Biochemist: The target is a bacterial DUF2089 domain-containing protein: MRLPSKCPSCGEMLEITELRCPKCGTVVRGHYRLSRFLTLSPEEENFLLIFLISRGNLKEVQERLGISYPTAKARLEELLVSLGLYEEKAKNPLIKEILEKLERGEITSKEAIKLIKEVKKNG

The starting minibinder is: MSRLEEKLSELRELKREFREVIRRYREYGDKKAGIRLARIFILIFIDFLDDDDDDDEVDELIAEFIDEMIELFRKLRKS

The predicted pose of the binder on its target:
Amino acid sequence: MRLPSKCPSCGEMLEITELRCPKCGTVVRGHYRLSRFLTLSPEEENFLLIFLISRGNLKEVQERLGISYPTAKARLEELLVSLGLYEEKAKNPLIKEILEKLERGEITSKEAIKLIKEVKKNG
Amino acid sequence: MSRLEEKLSELRELKREFREVIRRYREYGDKKAGIRLARIFILIFIDFLDDDDDDDEVDELIAEFIDEMIELFRKLRKS
């Protein structure tokens, strides 16, 4: 049975205040934060395990799970966000500017695609 | 010959996966994380532009997804 990680009333992250040894009954009390891994869904846990068994090879992940490569890539990004390990991949300042203009409505999605293709050809 | 059809099928499947992930974040709480994921997913679709430079169908699928994510950003900023 899975350990709950969030308060059912307010959604705040729970903490552990007591641990008990099942052999001798010793009780350890404190204020212990939950490991980020305890917050993963069963599906995310299984993906993480398959990723590790595959030694990070997404081709092996897709074969083991019977999913497409783009789907495996999407699940990896979801897992990284769930673990709080995400990072911005758009470090190219030209692509970042294009996406910002897109979000502000200054260019259309089709214009953004054309501009991004030009940046990638030059880089 | 079927490489384009496979690429389109993969893009459509990925589009469905991204919509479902974003829907979960929108419904179950962390809107900030959902916005970050939507931006990451746009970047993943843009990687498809690197591998193939020829077909309007790929560009249209990617544009459609981008339009969906931009509409999501606008809705979240108003709430």
């Amino acid at each position: 049975m899975r350990l709950p990680s969030k308060c059912p009333s307010c959604g705040e992250m729970l903490e552990i205040t007591e641990l008990r040894c099942p052999k001798c009954g010793t009780v350890v009390r404190g204020h212990y934060r939950l490991s980020r891994f305890l917050t993963l869904s069963p599906e995310e846990e299984n993906f993480l395990l398959i990723f590790l068994i595959s030694r990070g090879n997404l081709k092996e992940v897709q074969e083991r799970l019977g999913i497409s490569y783009p789907t495996a890539k999407a699940r990896l990004e979801e897992l990284l966000v769930s673990l709080g390990l995400y990072e911005e991949k758009a470090k190219n300042p030209l692509i970042k500017e294009i996406l910002e203009k897109l979000e502000r409505g200054e260019i259309t999605s089709k214009e953004a695609i054309k501009l991004i293709k030009e940046v990638k050809k030059n880089g | 010959m079927s490489r384009l059809e496979e690429k389109l099928s993969e893009l459509r499947e990925l589009k469905r996966e991204f919509r479902e992930v974003i829907r979960r974040y929108r419904e179950y709480g962390d809107k900030k994380a959902g916005i970050r994921l939507a931006r990451i997913f746009i970047l993943i679709f843009i990687d498809f532009l690197d591998d193939d430079d020829d077909d309007d169908e790929v560009d249209e699928l990617i544009a459609e997804f981008i339009d969906e994510m931009i509409e999501l950003f606008r809705k979240l900023r108003k709430s």

Every structure and binding outcome here comes from computation, not measurement.

Would the binder lose grip with glutamate 13 to isoleucine and tyrosine 25 to phenylalanine?

Structural biologist: No, its predicted grip stays about the same, so the start remains the incumbent. Lacking a hydroxyl, binder Phe25 trades a hydrogen bond to target Ser82 for packing against Glu78 and Val81, perhaps an even exchange. Position 13 loses only glancing contacts.

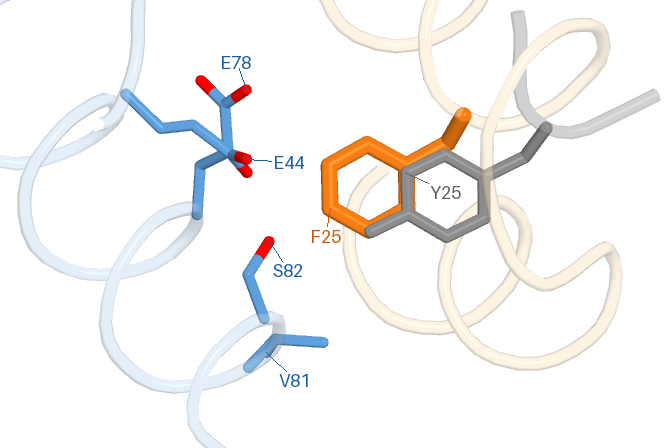
Tyrosine 25 to phenylalanine near target Glu78, Val81 and Ser82, with the old side chain gray, the new orange and target residues blue. Each close-up shows one of several predicted models, with close polar atoms joined by dashes; some don't hold up in repeat predictions, and the text doesn't count them.

Biochemist: Do glutamate 17 to glutamine, aspartate 50 to valine and isoleucine 66 to aspartate strengthen the hold?

Structural biologist: No, predicted binding weakens, and no reliable pose emerges. Binder Glu17 loses the charge that pairs with target Arg75, while Asp66 puts charge where isoleucine meets target Leu102 and Ile113. Either could hurt, though burying a carboxylate seems especially costly.

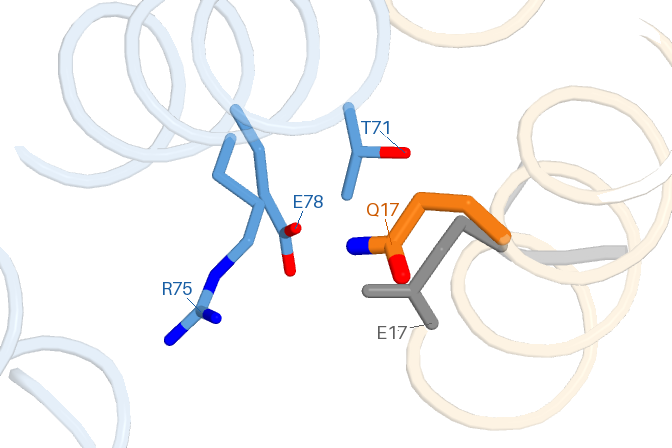
Glutamate 17 to glutamine, with target Thr71, Arg75 and Glu78.

Biochemist: Do arginine 24 to phenylalanine and isoleucine 42 to leucine undermine the incumbent?

Structural biologist: No, this candidate is predicted to keep pace, and the incumbent stays. Binder position 24 swaps its salt bridge with target Glu78 for packing against Glu43. Binder Leu42 settles more fully against target Leu99, possibly compensating.

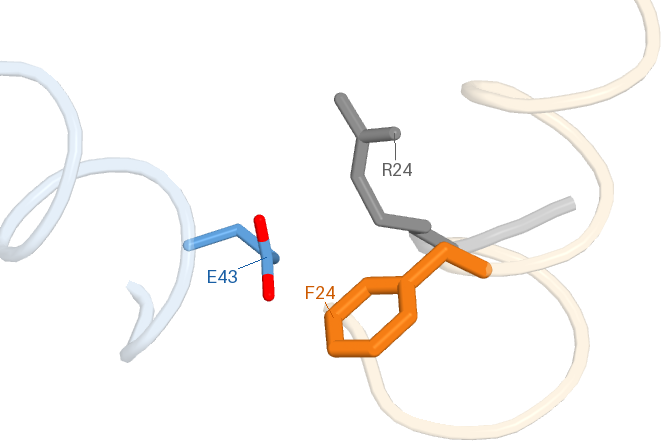
Arginine 24 to phenylalanine beside target Glu43, with the old binder overlaid on the new pose.

Biochemist: Would isoleucine 44 to tyrosine, isoleucine 46 to glutamate and isoleucine 66 to alanine loosen the grip?

Structural biologist: Yes, the modelled grip loosens, leaving the binder's placement uncertain. In the incumbent, Ile46 rests against target Ile116, and Ile66 against target Leu102, Ser109 and Ile113. Charging one and shrinking the other probably sacrifices hydrophobic packing, though the bulky tyrosine could also interfere.

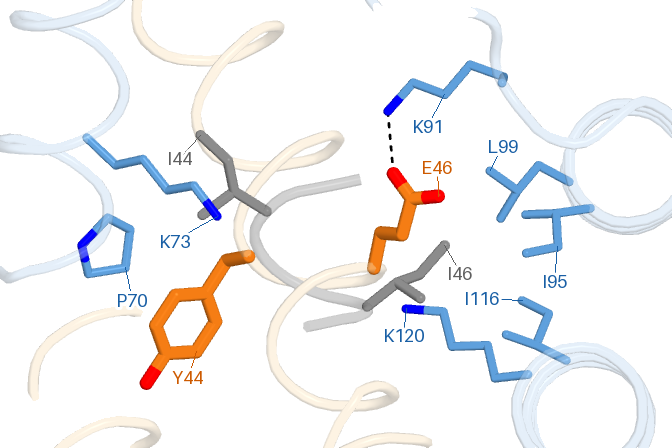
Isoleucine 46 to glutamate and isoleucine 44 to tyrosine, with target Pro70, Lys73, Leu99 and Ile116.

Biochemist: Do tyrosine 25 to alanine and isoleucine 40 to valine improve binding?

Structural biologist: No, computed binding stays roughly level, and neither is kept. Binder Val40 still reaches target Glu77 and Tyr86, so a smaller branched side chain seems sufficient. Binder Ala25 loses the hydrogen bond to target Ser82, which again looks dispensable.

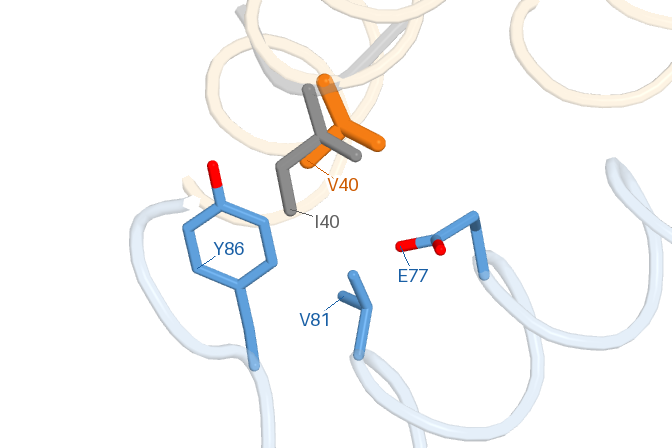
Isoleucine 40 to valine, with target Glu77, Val81 and Tyr86.

Biochemist: Does aspartate 47 to glycine undercut what the incumbent does well?

Structural biologist: No, it holds level in the prediction, without replacing the incumbent. The salt bridge to target Lys73 disappears, the pose shifts, and binder Glu17 parts from target Arg75. Neither charge pair appears essential, perhaps because water competes for such partners.

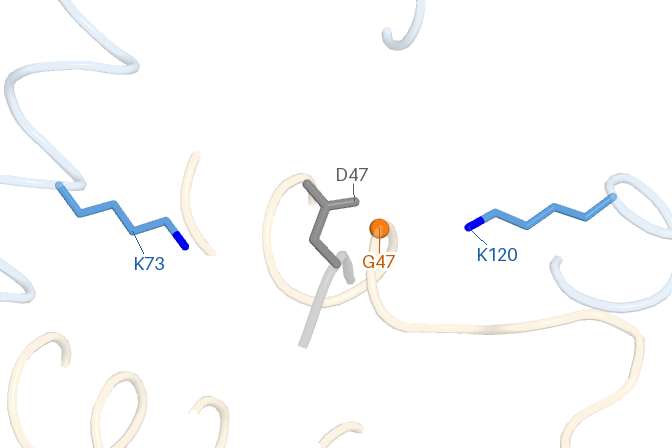
Aspartate 47 to glycine, with target Lys73 and Lys120.

Biochemist: Would a candidate with arginine 24 to histidine, arginine 36 to isoleucine and phenylalanine 48 to aspartate lose grip?

Structural biologist: Yes, a looser grip is expected, with no trustworthy pose. Binder Arg36 has no steady contact to lose, and position 24 has already tolerated one replacement. That casts suspicion on Asp48, which substitutes a charge for the ring lying against target Pro70.

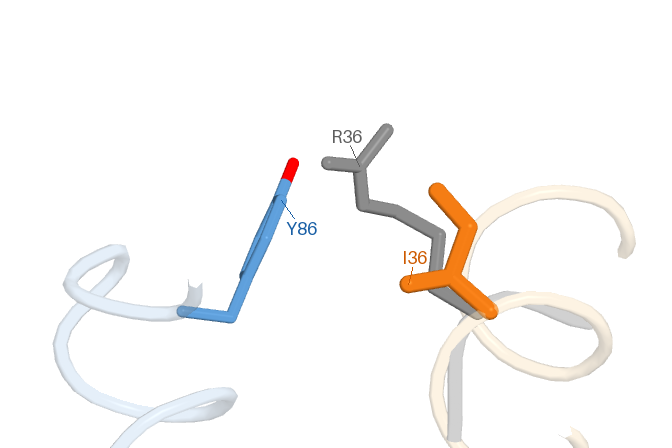
Arginine 36 to isoleucine near target Tyr86, with the candidate overlaid on the earlier pose.

Biochemist: Does isoleucine 66 to phenylalanine strengthen the hold?

Structural biologist: Yes, predicted binding strengthens, making this the new incumbent. Binder Phe66 meets the same target residues, Leu102, Ser109 and Ile113, and its larger ring probably fills that mostly hydrophobic patch better. This fits the setbacks for candidates carrying aspartate or alanine here.

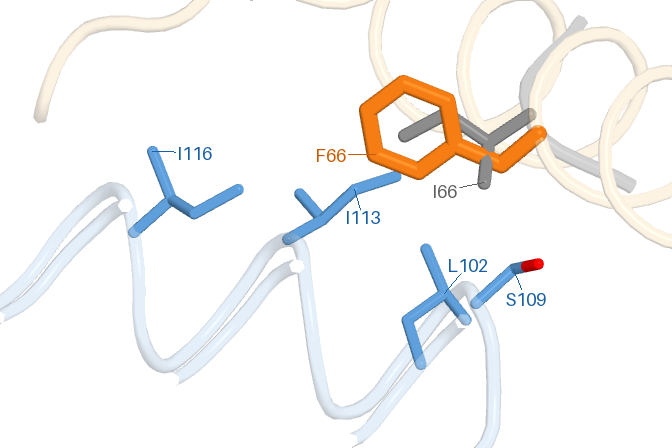
Isoleucine 66 to phenylalanine, with target Leu102, Ser109, Ile113 and Ile116.

Biochemist: Do glutamate 10 to leucine and leucine 43 to isoleucine undermine that new incumbent?

Structural biologist: Yes, they set predicted binding back. Binder Glu10 lies against target Ser68 and Pro70, whereas leucine only grazes Ser68. Binder Ile43 still meets target Lys91, so position 10 is the more visible loss, although neither mutation is tested alone.

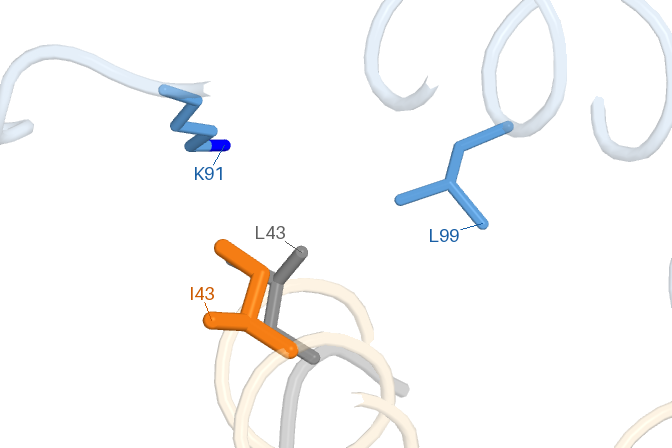
Leucine 43 to isoleucine, with target Lys91 and Leu99.

Biochemist: Would isoleucine 42 to leucine, isoleucine 70 to valine and phenylalanine 73 to serine cost any grip?

Structural biologist: No, the computed grip is much the same, so the incumbent stands. Binder Val70 keeps target Leu102, but positions 70 and 73 release target Glu103, and Leu42 only brushes target Leu99. New packing elsewhere, including binder Phe66 against target Ala112, may offset this.

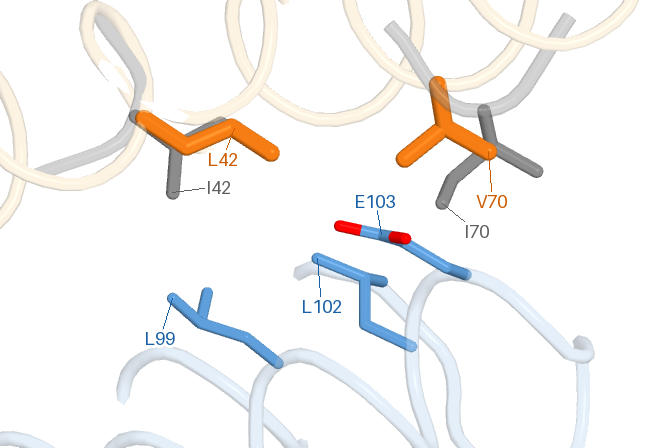
Isoleucine 70 to valine and isoleucine 42 to leucine, with target Leu99, Leu102 and Glu103.

Biochemist: Do leucine 49 to alanine, arginine 74 to serine and arginine 77 to lysine tighten binding?

Structural biologist: No, modelled binding gets weaker. Binder Leu49 nestles against target Ile113, Ile116 and Lys117 and makes a backbone hydrogen bond with Lys120; alanine merely skims Lys120. That is a plausible cause, but binder position 77 also loses its salt bridge to target Glu103.

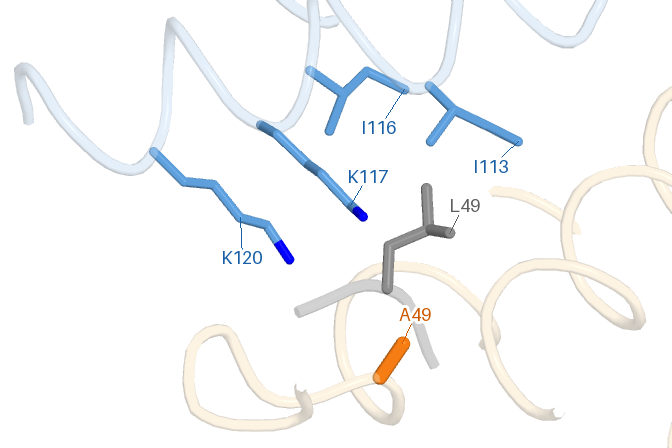
Leucine 49 to alanine, with target Ile113, Ile116, Lys117 and Lys120.

Biochemist: Does leucine 49 to proline undermine the incumbent?

Structural biologist: Yes, predicted binding is far worse, and no dependable pose remains. Proline lacks both leucine's reach and a backbone amide hydrogen, so it probably forfeits the packing around target Ile113 and Ile116 while distorting the end of the binder's second helix.

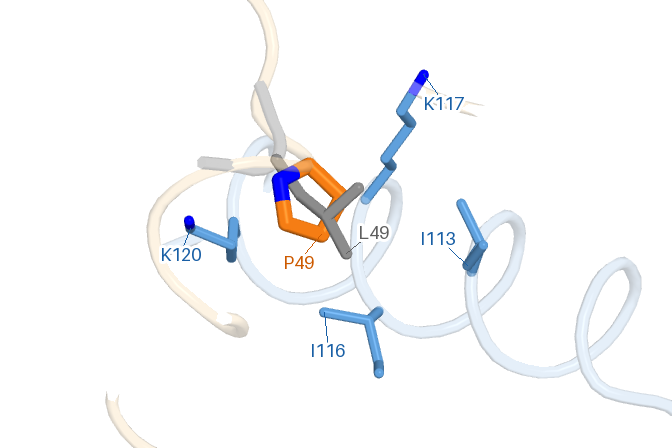
Leucine 49 to proline, overlaid on the earlier pose, with target Ile113, Ile116, Lys117 and Lys120.

Biochemist: Would serine 9 to alanine loosen the grip?

Structural biologist: No, the expected grip hardly changes, and the mutation is dropped. Neither side chain at this first-helix position steadily touches the target.

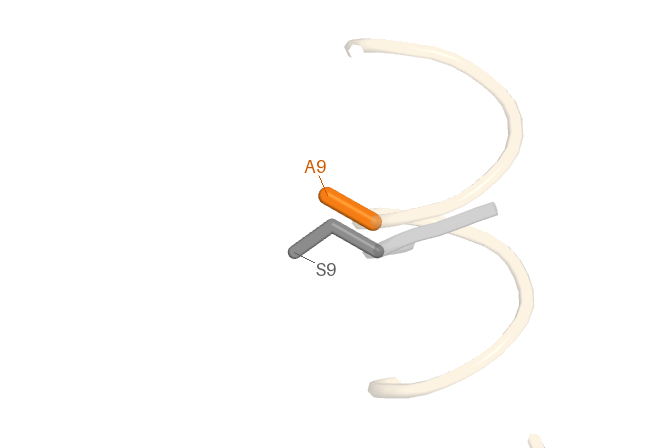
Serine 9 to alanine, with no target residue near enough to draw.

Biochemist: Do arginine 24 to lysine and isoleucine 62 to threonine strengthen binding?

Structural biologist: No, it is predicted to weaken. The pose shifts, and binder Lys24 leaves target Glu78 for Glu43. Phenylalanine makes that switch without evident penalty, so the likelier culprit is binder Thr62, which presents a smaller, polar side chain to target Ile113.

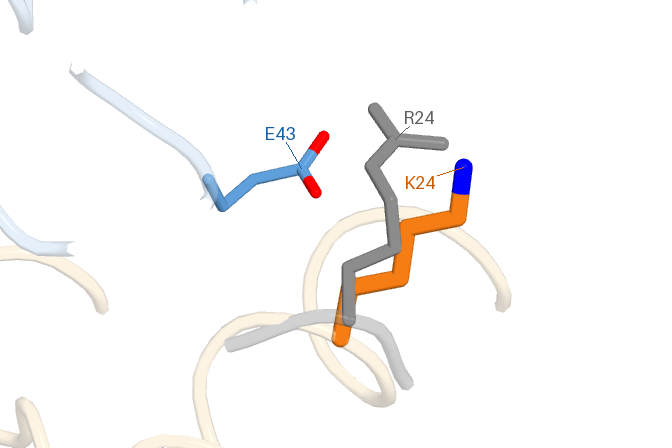
Arginine 24 to lysine beside target Glu43, with the old binder overlaid on the new pose.

Biochemist: Do glutamate 17 to phenylalanine and alanine 33 to arginine erode the incumbent's strengths?

Structural biologist: No, they are predicted to build on them, and both carry forward. Binder Glu17 pairs with target Arg75 but sits near the like-charged Glu78. Phenylalanine lies across target Thr71, Ala74, Arg75 and Glu78, plausibly replacing repulsion with packing. Binder Arg33 also engages target Val81, which alanine scarcely reaches, so either mutation may contribute.

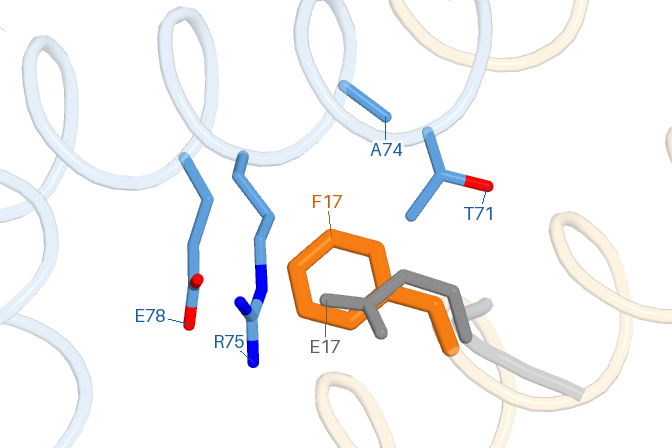
Glutamate 17 to phenylalanine, with target Thr71, Ala74, Arg75 and Glu78.

Biochemist: Would leucine 14 to alanine, tyrosine 28 to glutamine and leucine 43 to lysine cost grip?

Structural biologist: No, the predicted grip tightens, and this candidate takes over. Binder Lys43 gains a salt bridge to target Glu88 and packs against Leu99 as well as Lys91, despite the latter's like charge. Binder Ala14 still touches target Pro70, and position 28 stays out of steady contact. The new bridge may explain the gain, but it is not isolated.

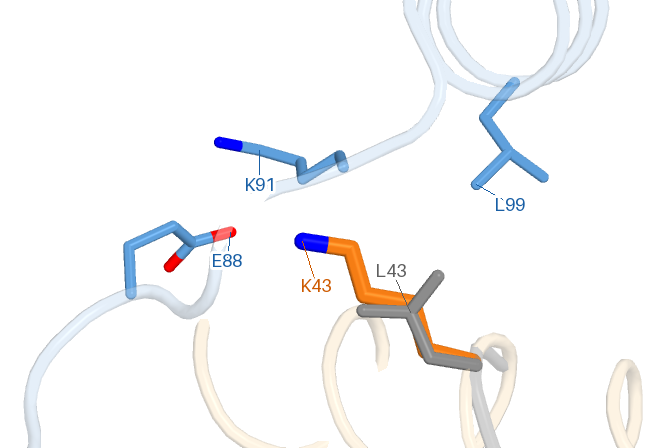
Leucine 43 to lysine, with target Glu88, Lys91 and Leu99.

Biochemist: Which design is best overall?

Structural biologist: That one, carrying Ala14, Phe17, Gln28, Arg33, Lys43 and Phe66. Its interface is confidently modelled, and its predicted binding is far better than the start's: MSRLEEKLSELREAKRFFREVIRRYREQGDKKRGIRLARIFIKIFIDFLDDDDDDDEVDELIAEFFDEMIELFRKLRKS

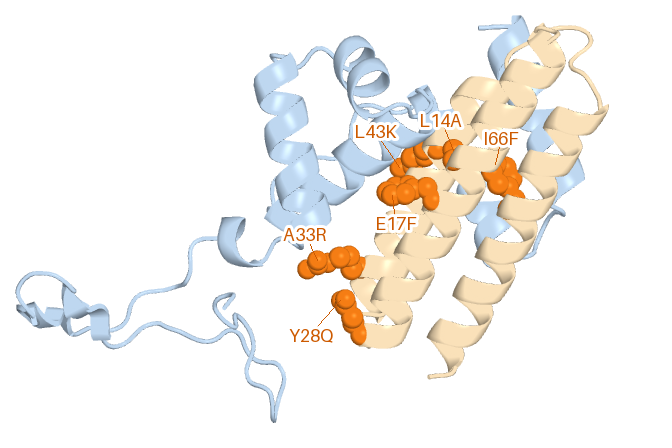
The final complex, with the target pale blue, the binder pale orange and side chains that differ from the start as orange spheres.

Biochemist: What does this target want from a binder?

Structural biologist: The predictions favor substantial hydrophobic side chains against the target's Leu102, Ile113 and Ile116 patch: phenylalanine at binder position 66, leucine at 49 and probably isoleucine at 62. Along the target helix from Pro70 to Val81, they favor binder Phe17, Phe48 and Arg33, with Glu10 beside target Ser68 and Lys43 reaching target Glu88, although that evidence comes from grouped mutations.

Binder positions 9, 25, 42, 47 and 73 look forgiving. The predictions argue most clearly against proline at 49 and, less certainly, against small or polar residues at 49, 62 and 66, or acidic ones at 46 and 48.